# Design review: a helical minibinder against NLRC4

## The starting design

The target was a sequence from isoform 4 of NLR family CARD domain-containing protein 4 (NLRC4), possibly a single domain of it.

Target sequence: MNFIKDNSRALIQRMGMTVIKQITDDLFVWNVLNREEVNIICCEKVEQDAARGIIHMILKKGSESCNLFLKSLKEWNYPLFQDLNGQSLLTA

Starting binder, 88 residues: FRPIIRELRRLLRRLRREGNERAVEAIEALIRVMRRAERGDTDAIRDAALLFRVLRRRLENRENRRAVKAIYAMYRREARRMMREARQ

Here is the predicted structure of the unmutated complex.
């Protein structure tokens, strides 16, 4: 949960629409998002709005949902996850 | 919907042997949704359509894609019947 909150702006700017849609598929398959939520994300034309939407939804759903989001992010955009995680270590 | 579930389970066993874990996850979710549809849940019809698209995107070979296409045809026929009955 804290990783997502601490990096939300970077995630919104850098995830990319293709990755967002793939994560959305994972979250639907894992029953984190319902069909209405998936449709909201998939109907966004601006990738930052889609990213903002998915992050808002998973933060409201609790730590299990956030962990599943991170599992999916690692699979579809591991370089981004690694970059943000490494930035944390450098600034500590 | 039982014949559809039977075919999905056959495909599931094949996908497990092939090691396609992502497709396995999608088809397991699809089977759960098909059980809802069996009980008359019309919202499950729309959920299943979405999961068929996800499953198809995760398939790597032509034989598996052909199998999903056949199962989807069976599903579409039953889904149309159920939706017509709901309108009456």
């Amino acid at each position: 949960m804290n990783f997502i909150k601490d990096n939300s702006r970077a995630l919104i700017q850098r995830m990319g629409m293709t990755v967002i849609k793939q994560i959305t598929d994972d979250l639907f398959v894992w029953n984190v998002l319902n069909r209405e939520e998936v449709n909201i994300i998939c109907c966004e034309k601006v990738e930052q709005d889609a990213a903002r939407g998915i992050i808002h939804m998973i933060l409201k759903k609790g730590s299990e949902s956030c962990n599943l989001f991170l599992k999916s992010l690692k699979e579809w955009n591991y370089p981004l996850f690694q970059d943000l995680n490494g930035q944390s270590l450098l600034t500590a | 919907f039982r014949p559809i579930i039977r075919e999905l389970r056959r495909l599931l066993r094949r996908l497990r042997r092939e090691g396609n874990e992502r497709a396995v996850e999608a088809i397991e979710a699809l089977i759960r949704v098909m059980r809802r549809a069996e009980r008359g849940d019309t919202d499950a019809i729309r959920d299943a359509a979405l999961l068929f698209r996800v499953l198809r995107r995760r398939l790597e070979n032509r034989e598996n894609r052909r199998a999903v296409k056949a199962i989807y045809a069976m599903y579409r026929r039953e889904a149309r019947r159920m939706m017509r009955e709901a309108r009456q």

All structures and effects described here came from computational prediction and may not reflect real binding.

The binder lay with helices 2 and 3 against a helical face of the target. On helix 3, Leu50, Leu51 and Val54 covered a patch formed by the target's Asp25, Phe28, Val29 and Val38. At one end, binder Asp43 and Asp47 paired with target Arg35. At the other, binder Arg57 and Arg58 paired with target Asp25 and Asp26. Helix 2 reached the target's Asp26, Val29, Trp30, Glu75 and Trp76.

A script chose the substitutions, all in the binder. Each design was built on the best so far, the incumbent, and compared with it.

## The Arg35 edge and helix 2

Design 1 combined Asp43Glu, Arg46Gly and Met82Lys. Binder Asp43 had formed a salt bridge with target Arg35, binder Arg46 had pressed its own positive charge against that arginine, and Met82, on helix 4, had no lasting contact. Assessment suggested better predicted binding, and all three were kept. Glu43 retained the bridge and added a backbone hydrogen bond to Arg35, while Gly46 hardly reached it and Lys82 stayed clear. Relief of charge repulsion plausibly helped, though no substitution was tested alone.

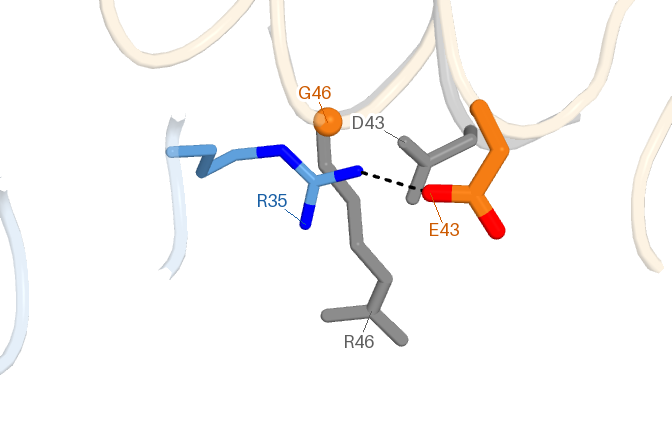
Asp43Glu and Arg46Gly beside target Arg35, with old side chains in gray, new ones in orange and target residues in blue. These views use one predicted model apiece and draw its polar contacts as dashes; the description keeps to bonds found in a majority of the models.

Design 2 made Ala26Phe, Ala29Pro and Glu43Tyr. Both alanines had grazed target Val29, and Glu43 had bridged to target Arg35. In the model, it looked like a far worse binder than the incumbent. Phe26 rested against Val29, Pro29 only brushed it, and Tyr43 hydrogen-bonded to target Arg35 and Glu36 without a salt bridge. The lost charge pair and a proline straining helix 2 probably outweighed the new contacts.

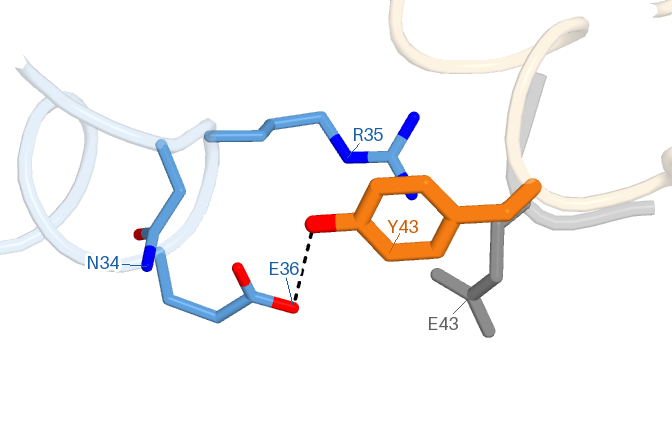
Glu43Tyr with target Asn34, Arg35 and Glu36.

Design 3 carried Arg22Phe, Asp47Glu and Arg58Lys. The old residues had formed salt bridges with target Glu75, Arg35 and Asp26 respectively, and Arg22 had also touched target Trp76. With these changes, the complex was expected to form less readily. Phe22 lay against target Asp26, Trp30 and Glu75, and Lys58 kept its bridge. Glu47 lost its bridge to Arg35, and binder Glu43 its backbone bond, so a loosened hold on that arginine may have contributed.

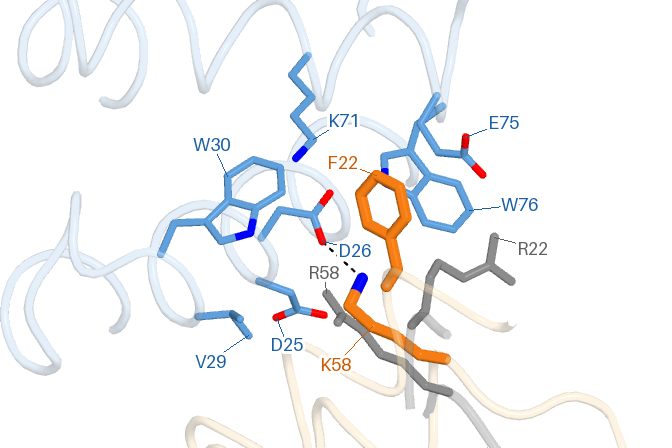
Arg22Phe and Arg58Lys with target Asp25, Asp26, Val29, Trp30, Glu75 and Trp76.

## Helix 3 along the target's Phe28

Design 4 introduced Asp47Val, Leu51Val and Arg58His. Binder Asp47 and Leu51 had both touched target Phe28, while Asp47 and Arg58 had paired with target Arg35 and Asp26. Predicted affinity declined sharply. The binder could not be placed reliably, perhaps because charges were removed at both ends while a central side chain was shortened.

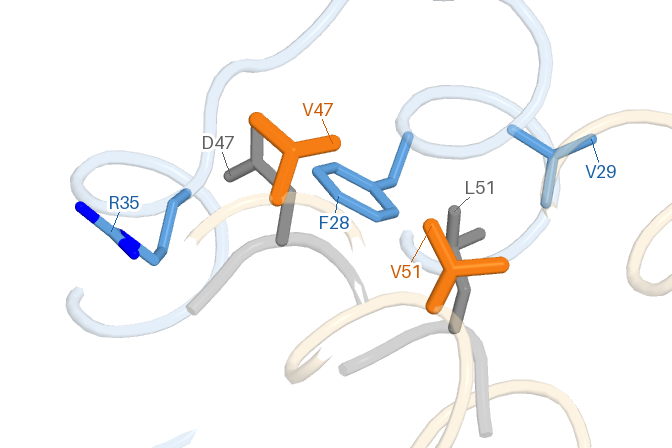
Asp47Val and Leu51Val near target Phe28, Val29 and Arg35.

Design 5 brought together Gly46Glu, Leu50Tyr and Leu51Gly. Gly46 had skimmed target Arg35, Leu50 had contacted target Phe28, Arg35 and Val38, and Leu51 had leaned on Phe28. Evaluation pointed to much poorer predicted binding. Tyr50 gained a hydrogen bond to target Asp25, but Gly51 left little against Phe28. Glu46 touched Arg35 without bridging, and binder Glu43 lost its bonds there. Reduced hydrophobic cover and a disturbed charged edge were both plausible causes.

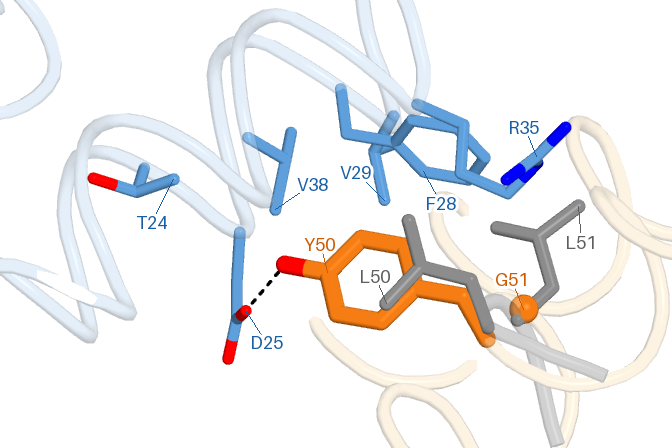
Leu50Tyr and Leu51Gly with target Asp25, Phe28, Val29, Arg35 and Val38.

Design 6 tested Arg58Lys alone, at the salt bridge to target Asp26. It looked neither better nor worse than the incumbent in the prediction and was not kept. Lysine preserved the bridge, although binder Arg22 slipped off target Trp76. Either positive side chain apparently served, which pointed to the other substitutions as the trouble in design 3.

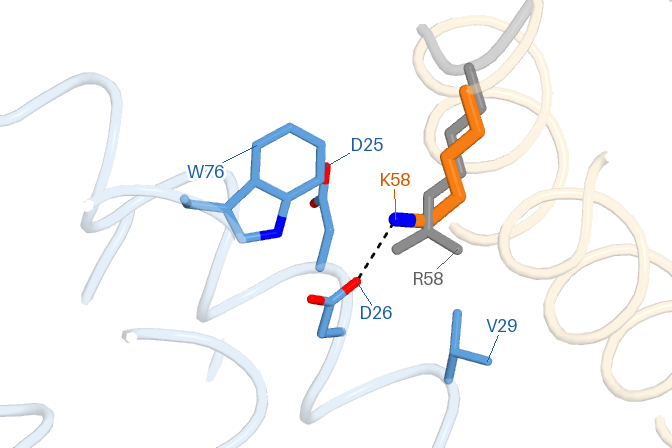
Arg58Lys with target Asp25, Asp26, Val29 and Trp76.

Design 7 made only Val54Ile, where the valine had rested against target Asp25. The complex was predicted to form more readily, and this became the incumbent. Isoleucine kept that contact and also reached target Phe28 and Val29. Its extra carbon probably filled space beside the hydrophobic patch, burying more nonpolar surface.

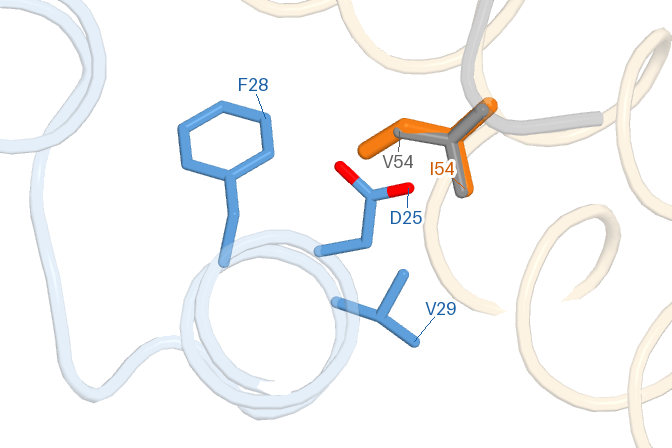
Val54Ile with target Asp25, Phe28 and Val29.

Design 8 combined Leu50Lys, Leu51Ile and Ile54Ser. All three old residues had touched target Phe28, with Leu50 also reaching target Val38 and the others target Val29. Computed affinity fell steeply. No dependable arrangement emerged, probably because a charge and a small polar group suited this greasy surface poorly.

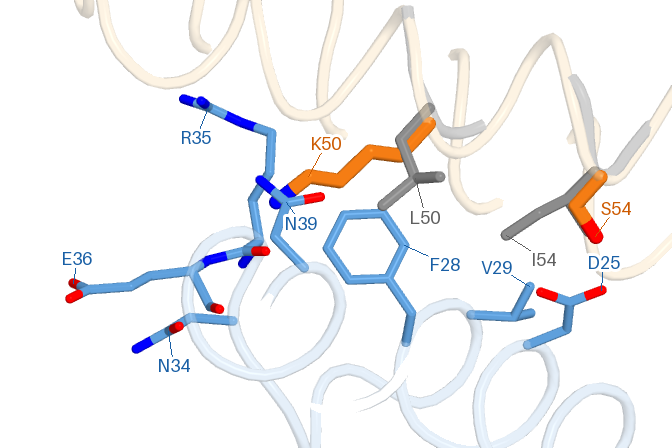
Leu50Lys and Ile54Ser, overlaid on the earlier design's pose, with target Asp25, Phe28, Val29 and Arg35.

## The charged flanks

Design 9 carried Glu43Phe, Gly46Lys and Arg57Ile. Binder Glu43 had bonded to target Arg35, Gly46 had just brushed it, and Arg57 had paired with target Asp25. The calculation suggested poorer binding. Phe43 scarcely met Arg35, Lys46 lay against it, and Ile57 made no lasting contact. Losing salt bridges on both flanks, and returning a positive group to position 46, could each have contributed.

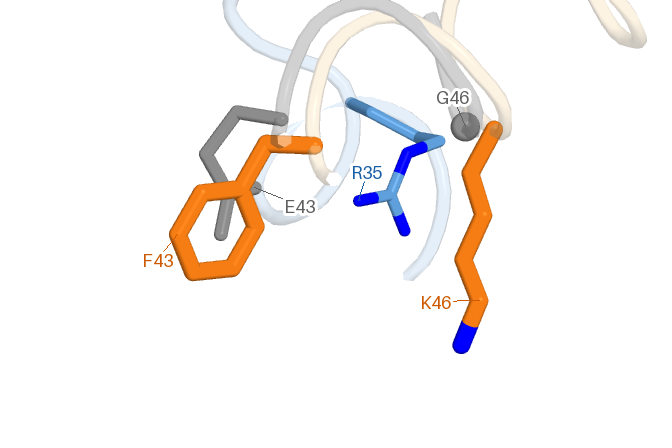
Glu43Phe and Gly46Lys beside target Arg35.

Design 10 made Asp47Gln alone, where the aspartate had touched target Phe28 and bridged to target Arg35. It looked like a worse binder in the model. Glutamine kept the Phe28 contact, but the bridge disappeared, as did binder Glu43's backbone bond to Arg35. Glutamate had shown the same losses in design 3, so aspartate's short reach seemed to matter along with its charge.

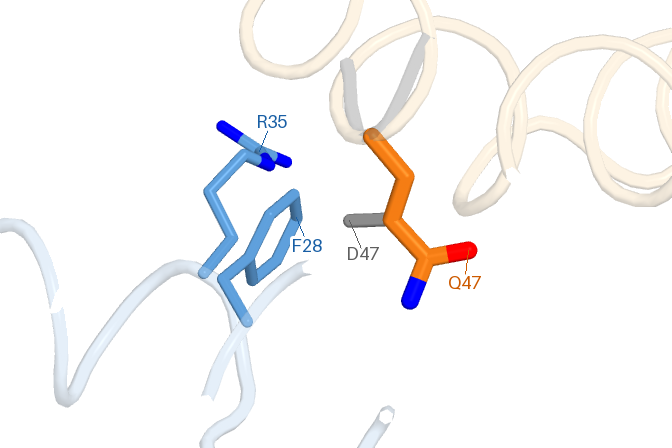
Asp47Gln with target Phe28 and Arg35.

Design 11 introduced Glu25Leu, Glu43Gln and Ile54Ala. Binder Glu25 had hydrogen-bonded to target Trp30 while close to the like-charged target Asp26. Glu43 had bridged to target Arg35, and Ile54 had spanned target Asp25, Phe28 and Val29. The complex was expected to form far less readily. Leu25 only grazed Val29 and Trp30, Gln43 hydrogen-bonded to Arg35 without a charge pair, and Ala54 reached only Asp25. A new bridge from binder Arg53 to target Asp25 apparently could not compensate.

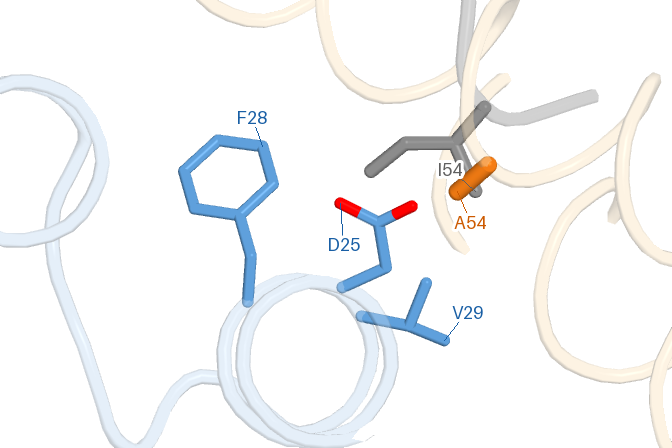
Ile54Ala with target Asp25, Phe28 and Val29.

## The rim and its hydrophobic neighbors

Design 12 combined Arg2Met, Arg22His and Arg53Ser. Only Arg22 had held steady contacts, pairing with target Asp26 and touching target Trp76. Predicted affinity improved, and all three were carried forward. His22 hydrogen-bonded to target Glu75 and nestled against it and Trp76, while Met2 and Ser53 stayed out of contact. A compact polar ring may have suited this rim, but histidine's share of the gain was not isolated.

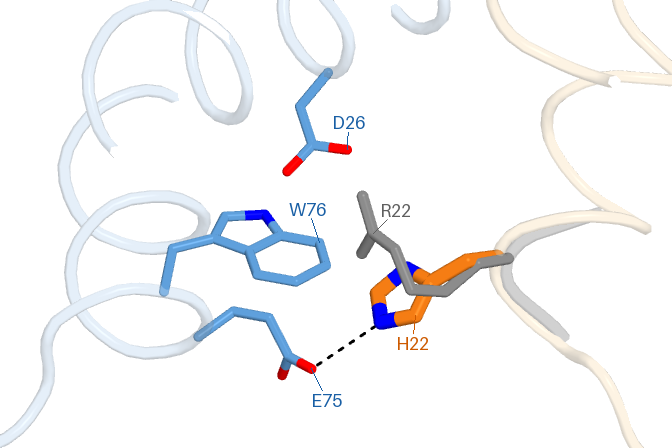
Arg22His with target Asp26, Glu75 and Trp76.

Design 13 made Glu25Thr, Glu43Thr and Leu51Glu. The glutamates had bonded to target Trp30 and Arg35 respectively, and Leu51 had covered target Phe28 and Val29. Modelling suggested much poorer binding. The binder found no trustworthy position. Burying a carboxylate against hydrophobic residues was a likely penalty, alongside the shortened polar side chains.

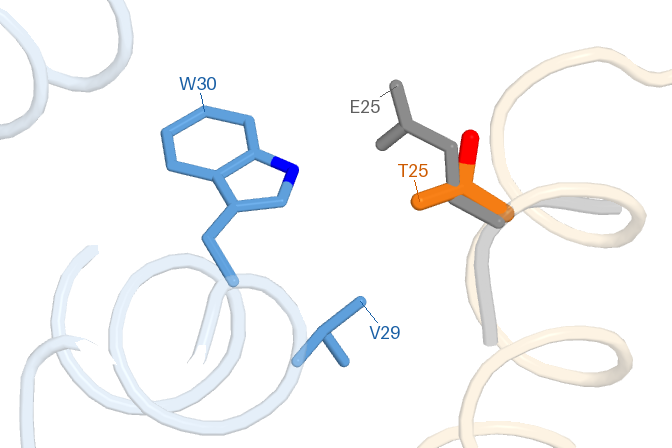
Glu25Thr, overlaid on the earlier design's pose, with target Val29 and Trp30.

Design 14 tested Leu50Ile, where leucine had contacted target Phe28 and Val38. It looked about equal to the incumbent in the prediction, and leucine stayed. Isoleucine held Phe28 and exchanged Val38 for target Arg35, suggesting some tolerance of shape among similarly sized hydrophobic residues.

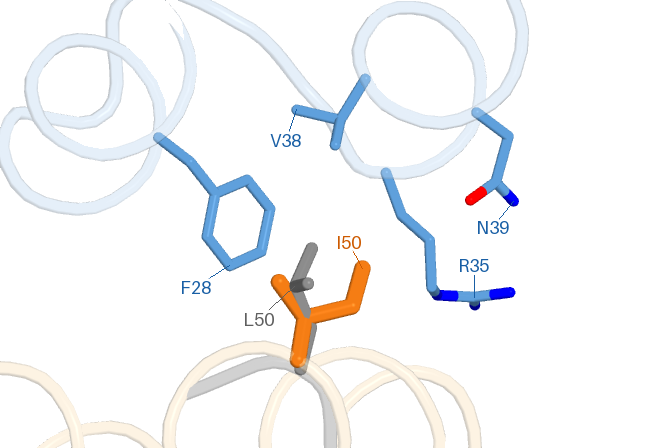
Leu50Ile with target Phe28, Arg35, Val38 and Asn39.

Design 15 made His22Phe, at the contact with target Glu75 and Trp76. The complex was predicted to form about as readily, and histidine stayed. Phe22 lay against target Asp26 and Val29 instead, and binder Ala26 closed onto Val29. The new packing may have offset the lost hydrogen bond, which cast further suspicion on Asp47Glu in design 3.

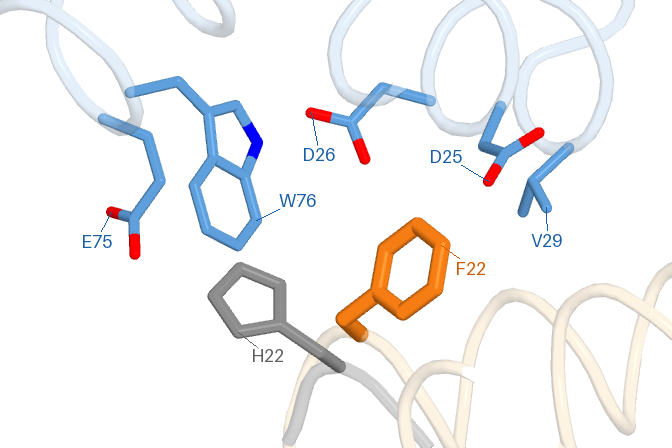
His22Phe with target Asp25, Asp26, Val29, Glu75 and Trp76.

## Across helices 2 and 3

Design 16 carried Ala26Pro, Asp47Gly and Leu51Ala. Ala26 had brushed target Val29, Asp47 had engaged target Phe28 and Arg35, and Leu51 had covered Phe28 and Val29. Computed affinity dropped greatly. No reliable complex was obtained. Proline and glycine may have destabilized the helices, while the truncations removed a charge pair and hydrophobic bulk.

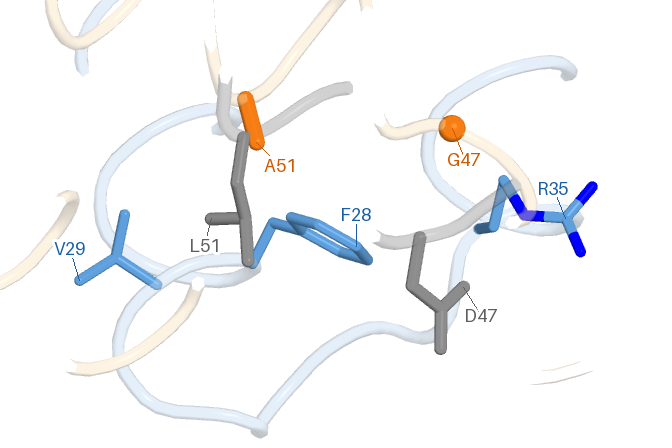
Asp47Gly and Leu51Ala, overlaid on the earlier design's pose, with target Phe28, Val29 and Arg35.

Design 17 combined His22Tyr, Ala29Pro and Arg58Glu. His22 had met target Glu75 and Trp76, Ala29 had rested on target Val29, and Arg58 had paired with target Asp26. Assessment indicated far poorer predicted binding. The binder's placement was uncertain, but an acid facing Asp26 and a proline within helix 2 were reasonable suspects.

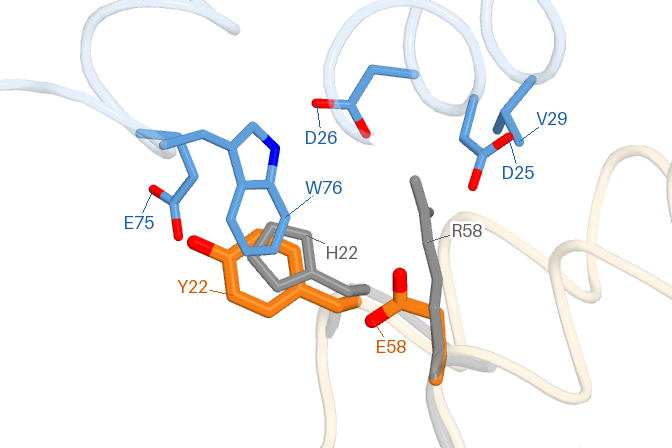
His22Tyr and Arg58Glu, overlaid on the earlier design's pose, with target Asp25, Asp26, Val29, Glu75 and Trp76.

Design 18 introduced Gly46Met, Arg57Gln and Arg58Gln. Gly46 had skimmed target Arg35, and the arginines had paired with target Asp25 and Asp26. In the model, it looked like a much worse binder. No convincing docking resulted. Neutral glutamines could not replace the charge pairs, which probably mattered, though methionine's effect remained unknown.

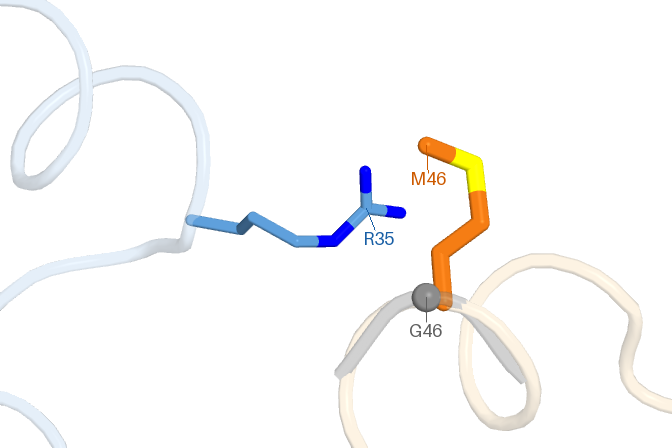
Gly46Met, overlaid on the earlier design's pose, beside target Arg35.

## The resulting complex

Design 12 was the best overall, with a confidently modelled interface and far better predicted binding than the start. It carried Arg2Met, Arg22His, Asp43Glu, Arg46Gly, Arg53Ser, Val54Ile and Met82Lys.

Final sequence: FMPIIRELRRLLRRLRREGNEHAVEAIEALIRVMRRAERGDTEAIGDAALLFSILRRRLENRENRRAVKAIYAMYRREARRKMREARQ

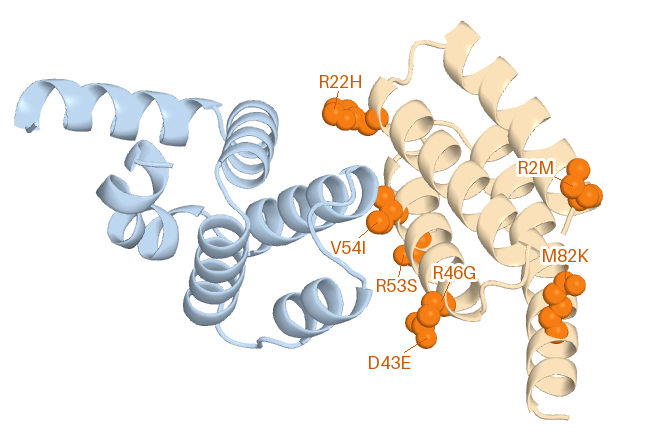
The final complex, with the target in pale blue, the binder in pale orange and side chains that differ from the start as orange spheres.

## What the target wants

The predictions favored a hydrophobic center over the target's Phe28, Val29 and Val38: leucine or isoleucine at binder position 50, leucine at 51 and isoleucine at 54. On the flanks they favored complementary charges. Binder Glu43 and Asp47 faced target Arg35, with glycine at 46, while binder Arg57 and either arginine or lysine at 58 faced target Asp25 and Asp26. On helix 2, histidine and phenylalanine served comparably at 22, and the favored design kept Glu25 against target Trp30 and Ala29 against target Val29.

The single substitutions gave the firmest evidence, supporting isoleucine over valine at 54 and aspartate over glutamine at 47. Combined substitutions argued less directly for avoiding small or charged residues in the center, positive charge beside target Arg35, loss of the flanking salt bridges, and proline in helix 2.